Editing a minibinder against a TlpA family disulfide reductase

The target was a TlpA family protein disulfide reductase from Gammaproteobacteria, a thioredoxin-like protein; the sequence used may be one domain of it.

Target sequence: MTRSAIAAGVLALSLGTAHAEKTFDLLAEPRPAPAFELTATRGGIVSLSDFRGQYVLVNFWAVWCTPCRKEMPSMQRSYDRLRGPRFEMVAIHVGPTLEQAGRFAEDLGLTFPVLVDEDMRLNDWNVMGLPSTYLVDPEGRIVARAVGEREWDSPAMMQRLEEMLGSAK

Starting binder, 67 residues: MTVFEQIKALIEGIDTPDFDKQQYASDKTNEQHALGKITKDEALELQVLLIKVMDPLYLEEERRKNQ

The site on the target spanned Val63 to Pro67, Val94 to Thr97, and the stretch from Met120 to Leu130. Much of it was loop, offering both hydrophobic side chains and exposed backbone, and the binder met it with helices 2 and 3. Below, residues numbered up to 59 are the binder's, and those from 63 onward are the target's.

All structures and binding outcomes here came from computation, not experiment. Each design was made from, and compared with, the incumbent, meaning the best design up to that point.

1. Gln22Tyr improved predicted binding greatly. On helix 2, glutamine had rested against the target's Trp64 alone. Tyrosine kept that contact, reached Leu130 and hydrogen-bonded to its backbone. The ring probably suited these hydrophobic neighbours while placing its hydroxyl beside a polar partner. This design became the incumbent.

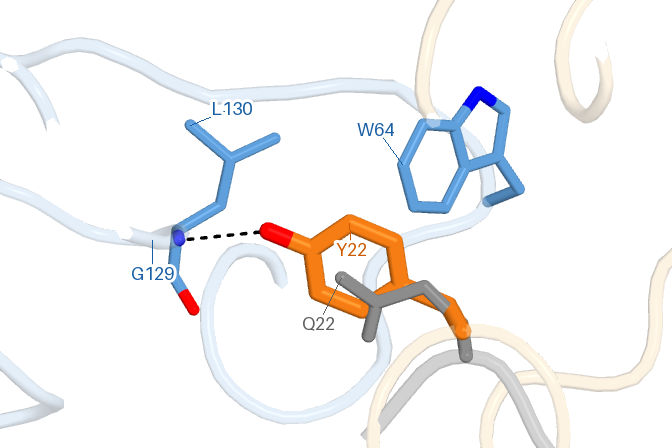
Gln22Tyr near Trp64, Gly129 and Leu130, with the old side chain in gray, the new one in orange and target residues in blue. These views use one predicted model apiece and draw its polar contacts as dashes; only those that persist from model to model count as bonds in the text.

2. Tyr22Val/Lys52Trp was far inferior by the score. Tyr22 had bridged the target's Trp64 and Leu130, and Lys52 on helix 3 had touched Met120, but the variant could not be placed reliably. Valine lacks tyrosine's reach and hydroxyl, although the bulky tryptophan may also have been responsible.

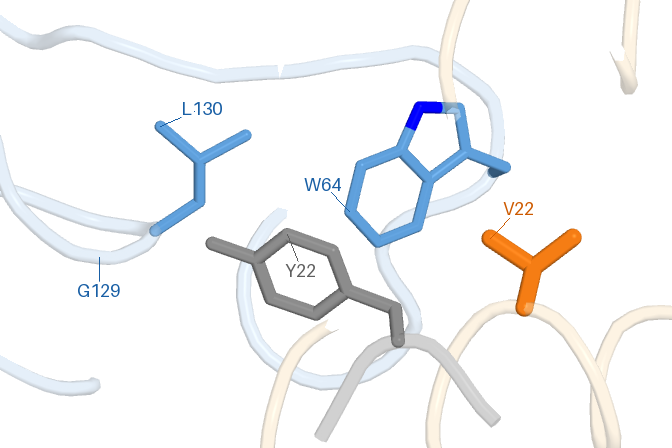
Tyr22Val beside the target's Trp64, Gly129 and Leu130.

3. With Lys40Asn, predicted binding was essentially unchanged. This helix 3 position traded a contact with the target's Asn126 for a hydrogen bond to it. Such a bond may gain little where water can serve equally well, and Lys40 stayed.

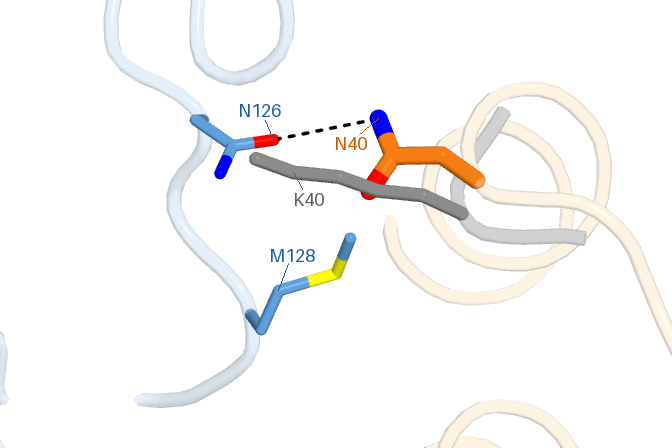
Lys40Asn with the target's Asn126 and Met128.

4. Ser26Val/Met54Arg was predicted to weaken binding severely. Ser26 on helix 2 had grazed the target's Met128 and Gly129, while Met54 on helix 3 had lain against Trp64. No dependable complex emerged. A branched side chain might have crowded the loop, or a charge might have spoiled hydrophobic packing; the two effects could not be separated.

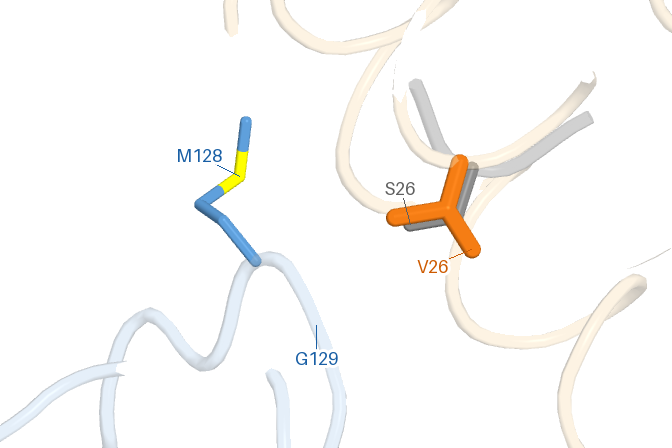
Ser26Val near the target's Met128 and Gly129, with the variant laid onto the earlier design's pose.

5. Phe19Trp left predicted binding about the same. Both rings, projecting from helix 2, covered the target's Trp64, Cys65, Thr66 and Pro67. The larger one apparently fitted but found no new partner, so Phe19 remained.

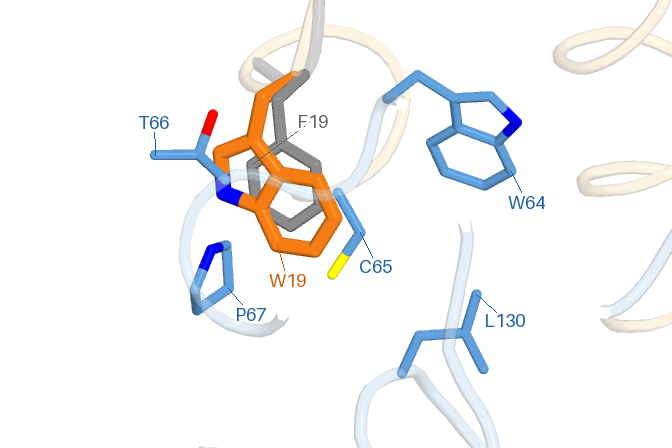
Phe19Trp with the target's Trp64 to Pro67 and Leu130.

6. Gln47Tyr reduced predicted binding. Glutamine, on helix 3, had both touched the target's Met128 and hydrogen-bonded to its backbone. Tyrosine contacted Met128 and Gly129 without that bond, and the binder's Ile51 lost touch with Leu130. Extra surface seemed a poor exchange for a well-placed amide.

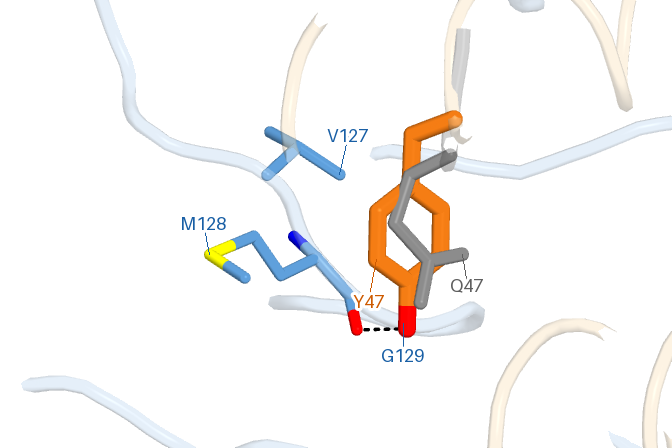
Gln47Tyr beside the target's Val127, Met128 and Gly129.

7. Phe19Leu sharply reduced predicted binding. Leucine still met the target's Trp64 and Thr66 but missed Cys65 and Pro67. The binder's Tyr22 also slipped off Leu130, while Val48 picked up Asn123. Taken with design 5, this suggested that the patch needed a broad aromatic face more than hydrophobicity alone.

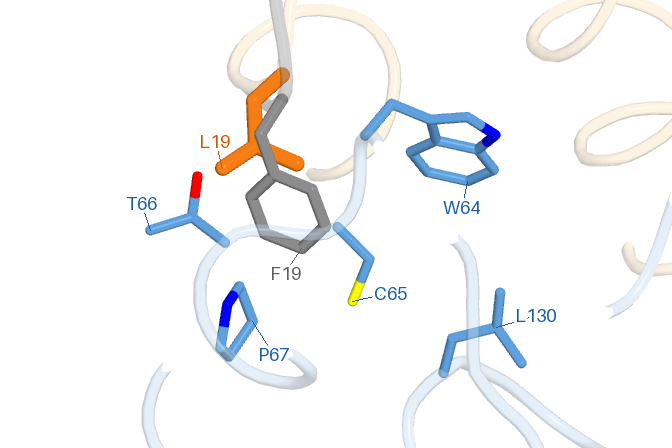
Phe19Leu with the target's Trp64 to Pro67 and Leu130.

8. Tyr22His was inferior by the score. Histidine stayed against the target's Trp64 but lost both the side-chain contact and the backbone hydrogen bond at Leu130. Although aromatic and able to hydrogen-bond, it was probably too short to span the gap.

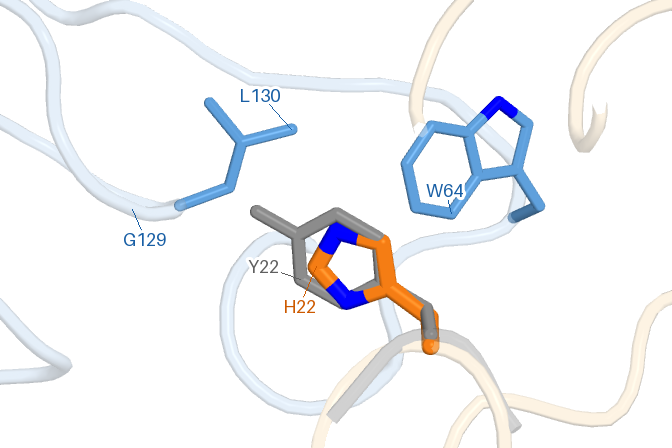
Tyr22His near the target's Trp64, Gly129 and Leu130.

9. Asn30Tyr was predicted to weaken binding. Asparagine on helix 2 had nestled against the target's Met128 and bonded to its backbone, whereas tyrosine only brushed that residue. A new contact between the binder's Leu44 and Asn123 did not compensate. As at position 47, an amide seemed to suit this loop better than a ring.

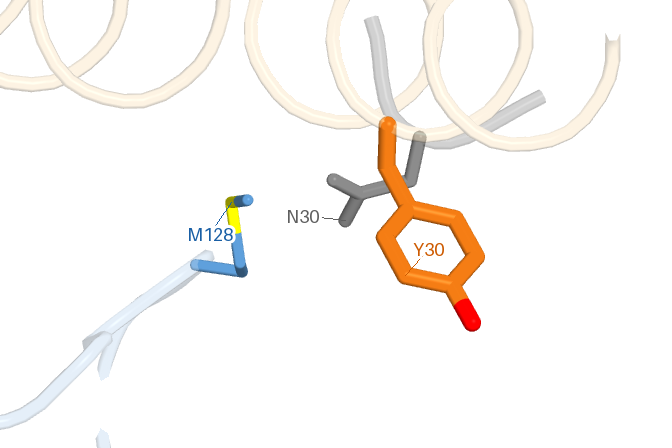
Asn30Tyr beside the target's Met128.

10. Under Phe19Met/Tyr22Asp, predicted binding was heavily reduced. The two rings had together covered the target's Trp64 to Pro67 and Leu130, and the variant had no trustworthy placement. Losing aromatic surface and putting a carboxylate among hydrophobic groups were both plausible causes, but neither edit was tested alone.

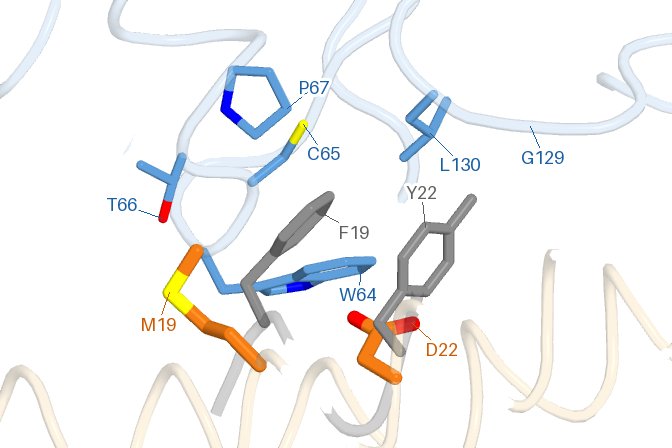
Phe19Met/Tyr22Asp near the target's Trp64 to Pro67, Gly129 and Leu130, with the variant laid onto the earlier design's pose.

11. Thr29Ile/Val48Trp was superior by the score. Position 29 on helix 2 had no consistent target contact before or after. On helix 3, Val48 had reached only the target's Leu122, while tryptophan spread across Val94, Met120, Leu122, Asn123 and Val127; the binder's Ile51 gave up Leu122. Filling this largely hydrophobic patch was the likelier explanation, though the edits were not separated. Both entered the new incumbent.

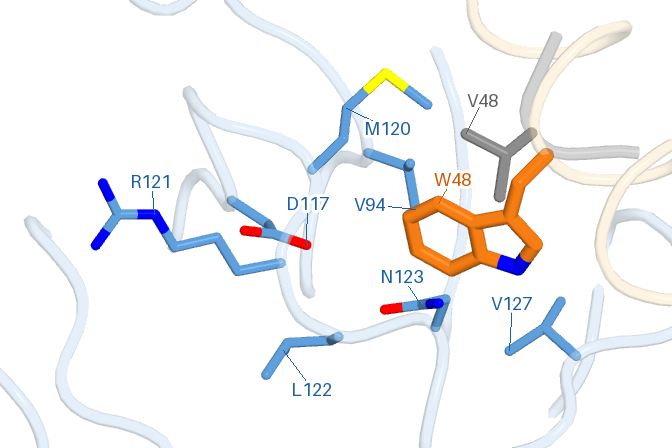
Val48Trp among the target's Val94, Asp117, Met120 to Asn123 and Val127.

12. Gln47Lys was far inferior by the score. Like glutamine, lysine touched the target's Met128 and bonded to its backbone, so its own contacts did not explain the drop. Elsewhere, the binder's Asn30 lost its bond to that backbone and Tyr22 lost its packing against Leu130, while Asp55 gained Thr97. The added charge may have unsettled the neighbouring interactions.

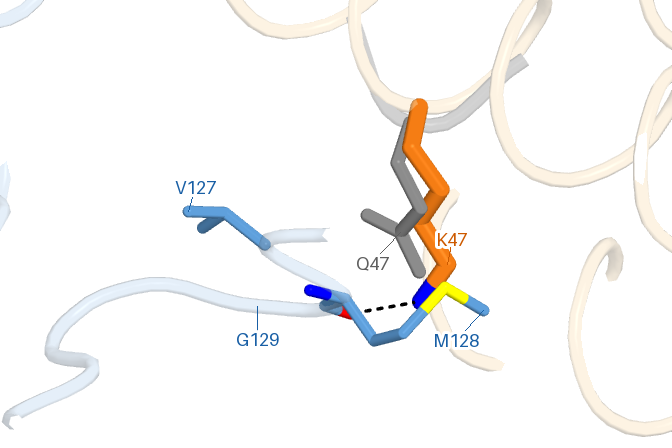
Gln47Lys beside the target's Val127, Met128 and Gly129.

13. Tyr58Phe made no clear difference to predicted binding. The ring on helix 3 kept the target's Val63, Trp64 and Gln100 and added Phe104, while the binder's Phe19 regained Thr66. The hydroxyl appeared dispensable here, but the incumbent kept Tyr58.

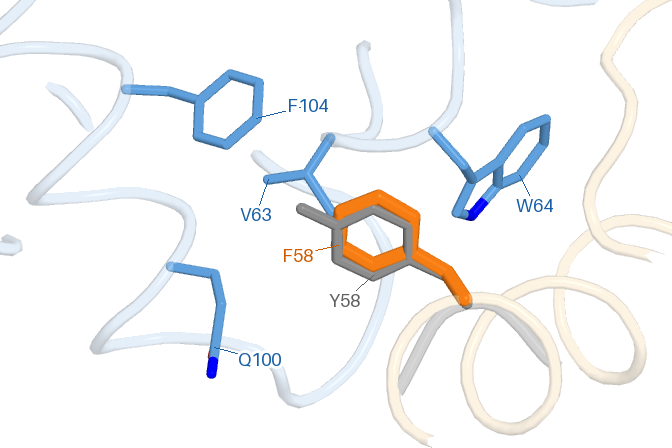
Tyr58Phe with the target's Val63, Trp64, Gln100 and Phe104.

14. Tyr22Met was predicted to weaken binding greatly. Methionine retained the target's Trp64 but neither touched Leu130 nor bonded to its backbone. Glutamine and histidine had shown the same limitation, supporting the idea that this position needed tyrosine's rigid reach and terminal hydroxyl.

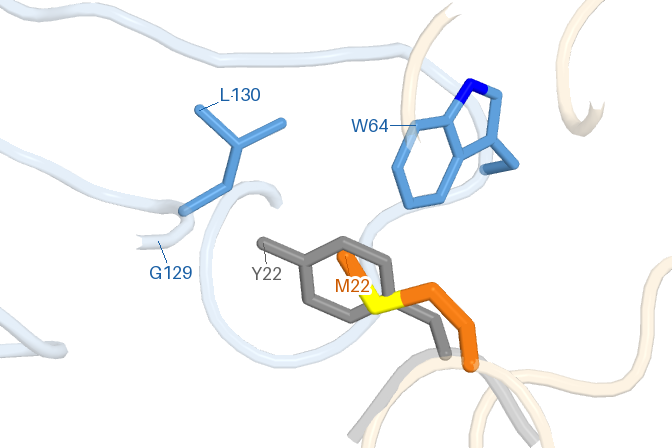
Tyr22Met near the target's Trp64, Gly129 and Leu130.

15. After Asp55Glu, predicted binding was about unchanged. Aspartate on helix 3 had touched the target's Pro96. The longer glutamate lay along Gly95, Pro96 and Thr97 and bonded to the Thr97 backbone, while the binder's Tyr22 lost its packing against Leu130. Gains and losses may have cancelled, and the edit was not kept.

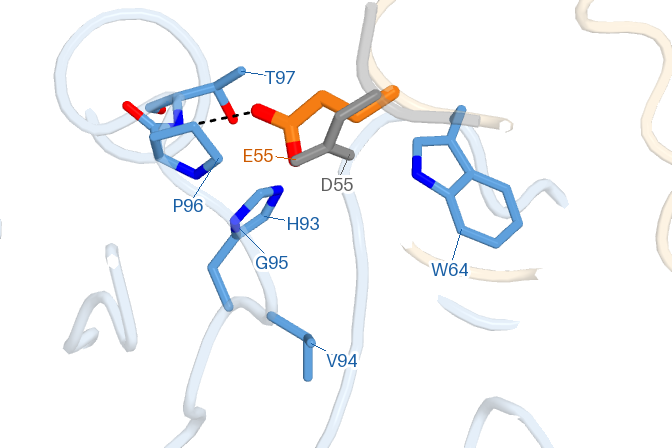
Asp55Glu with the target's Trp64 and His93 to Thr97.

16. Asp55Asn improved predicted binding. In place of aspartate's contact with the target's Pro96, asparagine formed hydrogen bonds to Trp64 and the backbone of Val94. An amide can donate as well as accept hydrogen bonds and costs less to bury than a carboxylate, which may explain its advantage over both acids. This became the incumbent.

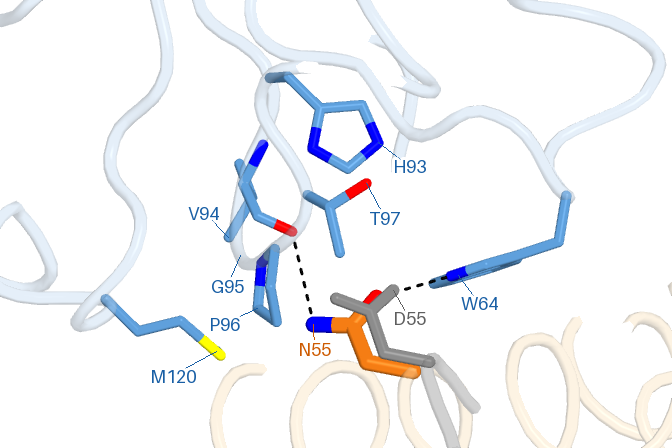
Asp55Asn with the target's Trp64, His93 to Thr97 and Met120.

17. Leu59Phe was inferior by the score. Leucine on helix 3 had leaned on the target's Thr97, but phenylalanine found no lasting partner, and the binder's Tyr22 lost its packing against Leu130. The rigid ring may have fitted this edge of the site poorly.

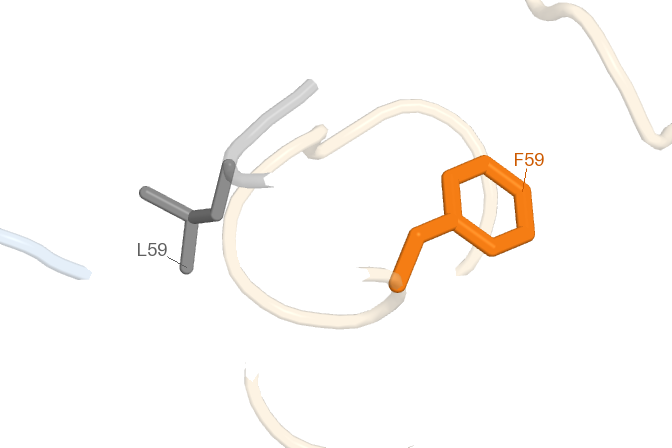
Leu59Phe, with the old binder laid onto the new pose and no target residue close enough to draw.

18. Phe19Tyr/Lys52His left predicted binding roughly level. Tyrosine held the target's Cys65, Thr66 and Pro67 but lost Trp64, and histidine touched Met120 as lysine had. The binder's Ala43 gained Met128, while Tyr22 lost its packing against Leu130. The result was consistent with position 19 accepting different aromatic rings. Neither edit was carried forward.

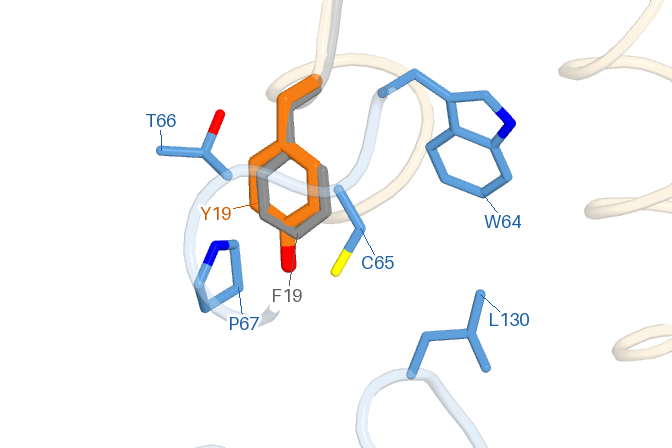
Phe19Tyr with the target's Trp64 to Pro67 and Leu130.

19. Trp48Phe/Leu59Ala reduced predicted binding. Phenylalanine kept the target's Met120 and Asn123 but lost Val94, Leu122 and Val127, along with a hydrogen bond that tryptophan had made to the Met120 backbone. Alanine left Thr97 and only skimmed Gln100. Both smaller side chains gave up contact, so either could have contributed.

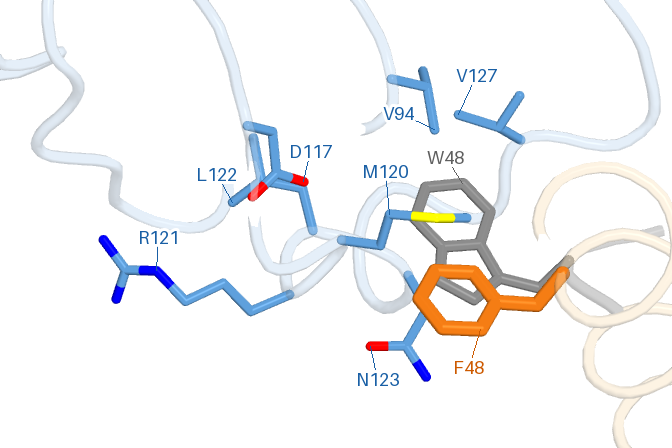
Trp48Phe among the target's Val94, Asp117, Met120 to Asn123 and Val127.

The best design overall was design 16, carrying Gln22Tyr/Thr29Ile/Val48Trp/Asp55Asn. It was far superior to the start by the score, and its interface was predicted with confidence.

Final sequence: MTVFEQIKALIEGIDTPDFDKYQYASDKINEQHALGKITKDEALELQWLLIKVMNPLYLEEERRKNQ

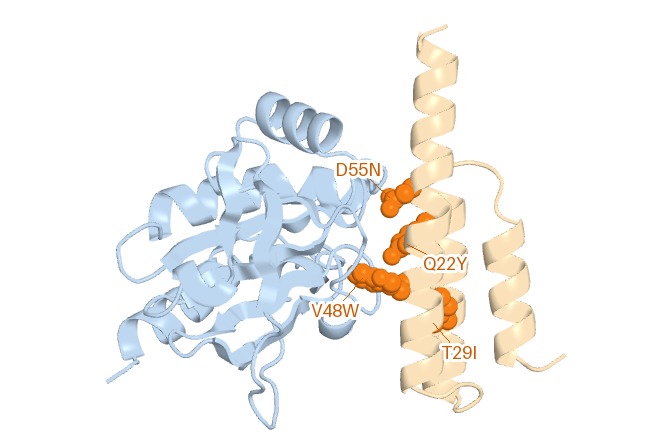
The final complex, with the target in pale blue, the binder in pale orange and side chains that differ from the start as orange spheres.

The predictions favored a binder that surrounded the target's Trp64 and paired with nearby loop backbone. On helix 2, that meant an aromatic ring at 19 over Trp64 to Pro67, and tyrosine at 22 bridging Trp64 and Leu130. On helix 3, they favored tryptophan at 48 across the patch around Met120, though it was only tested alongside other edits. Ile51, Met54, Leu59 and a ring at 58 supplied further hydrophobic contact. Neutral amides suited the polar positions: Asn30 and Gln47 for the Met128 backbone, and Asn55 for Trp64 and the Val94 backbone.

The predictions argued against leucine at 19, replacing Tyr22, tyrosine at 30 or 47, lysine at 47, an acid at 55 and phenylalanine at 59. Extra contacts at 40 and 58 brought no clear gain; what the predictions favored most was a side chain that fitted its hydrophobic neighbours and also reached a backbone hydrogen-bond partner.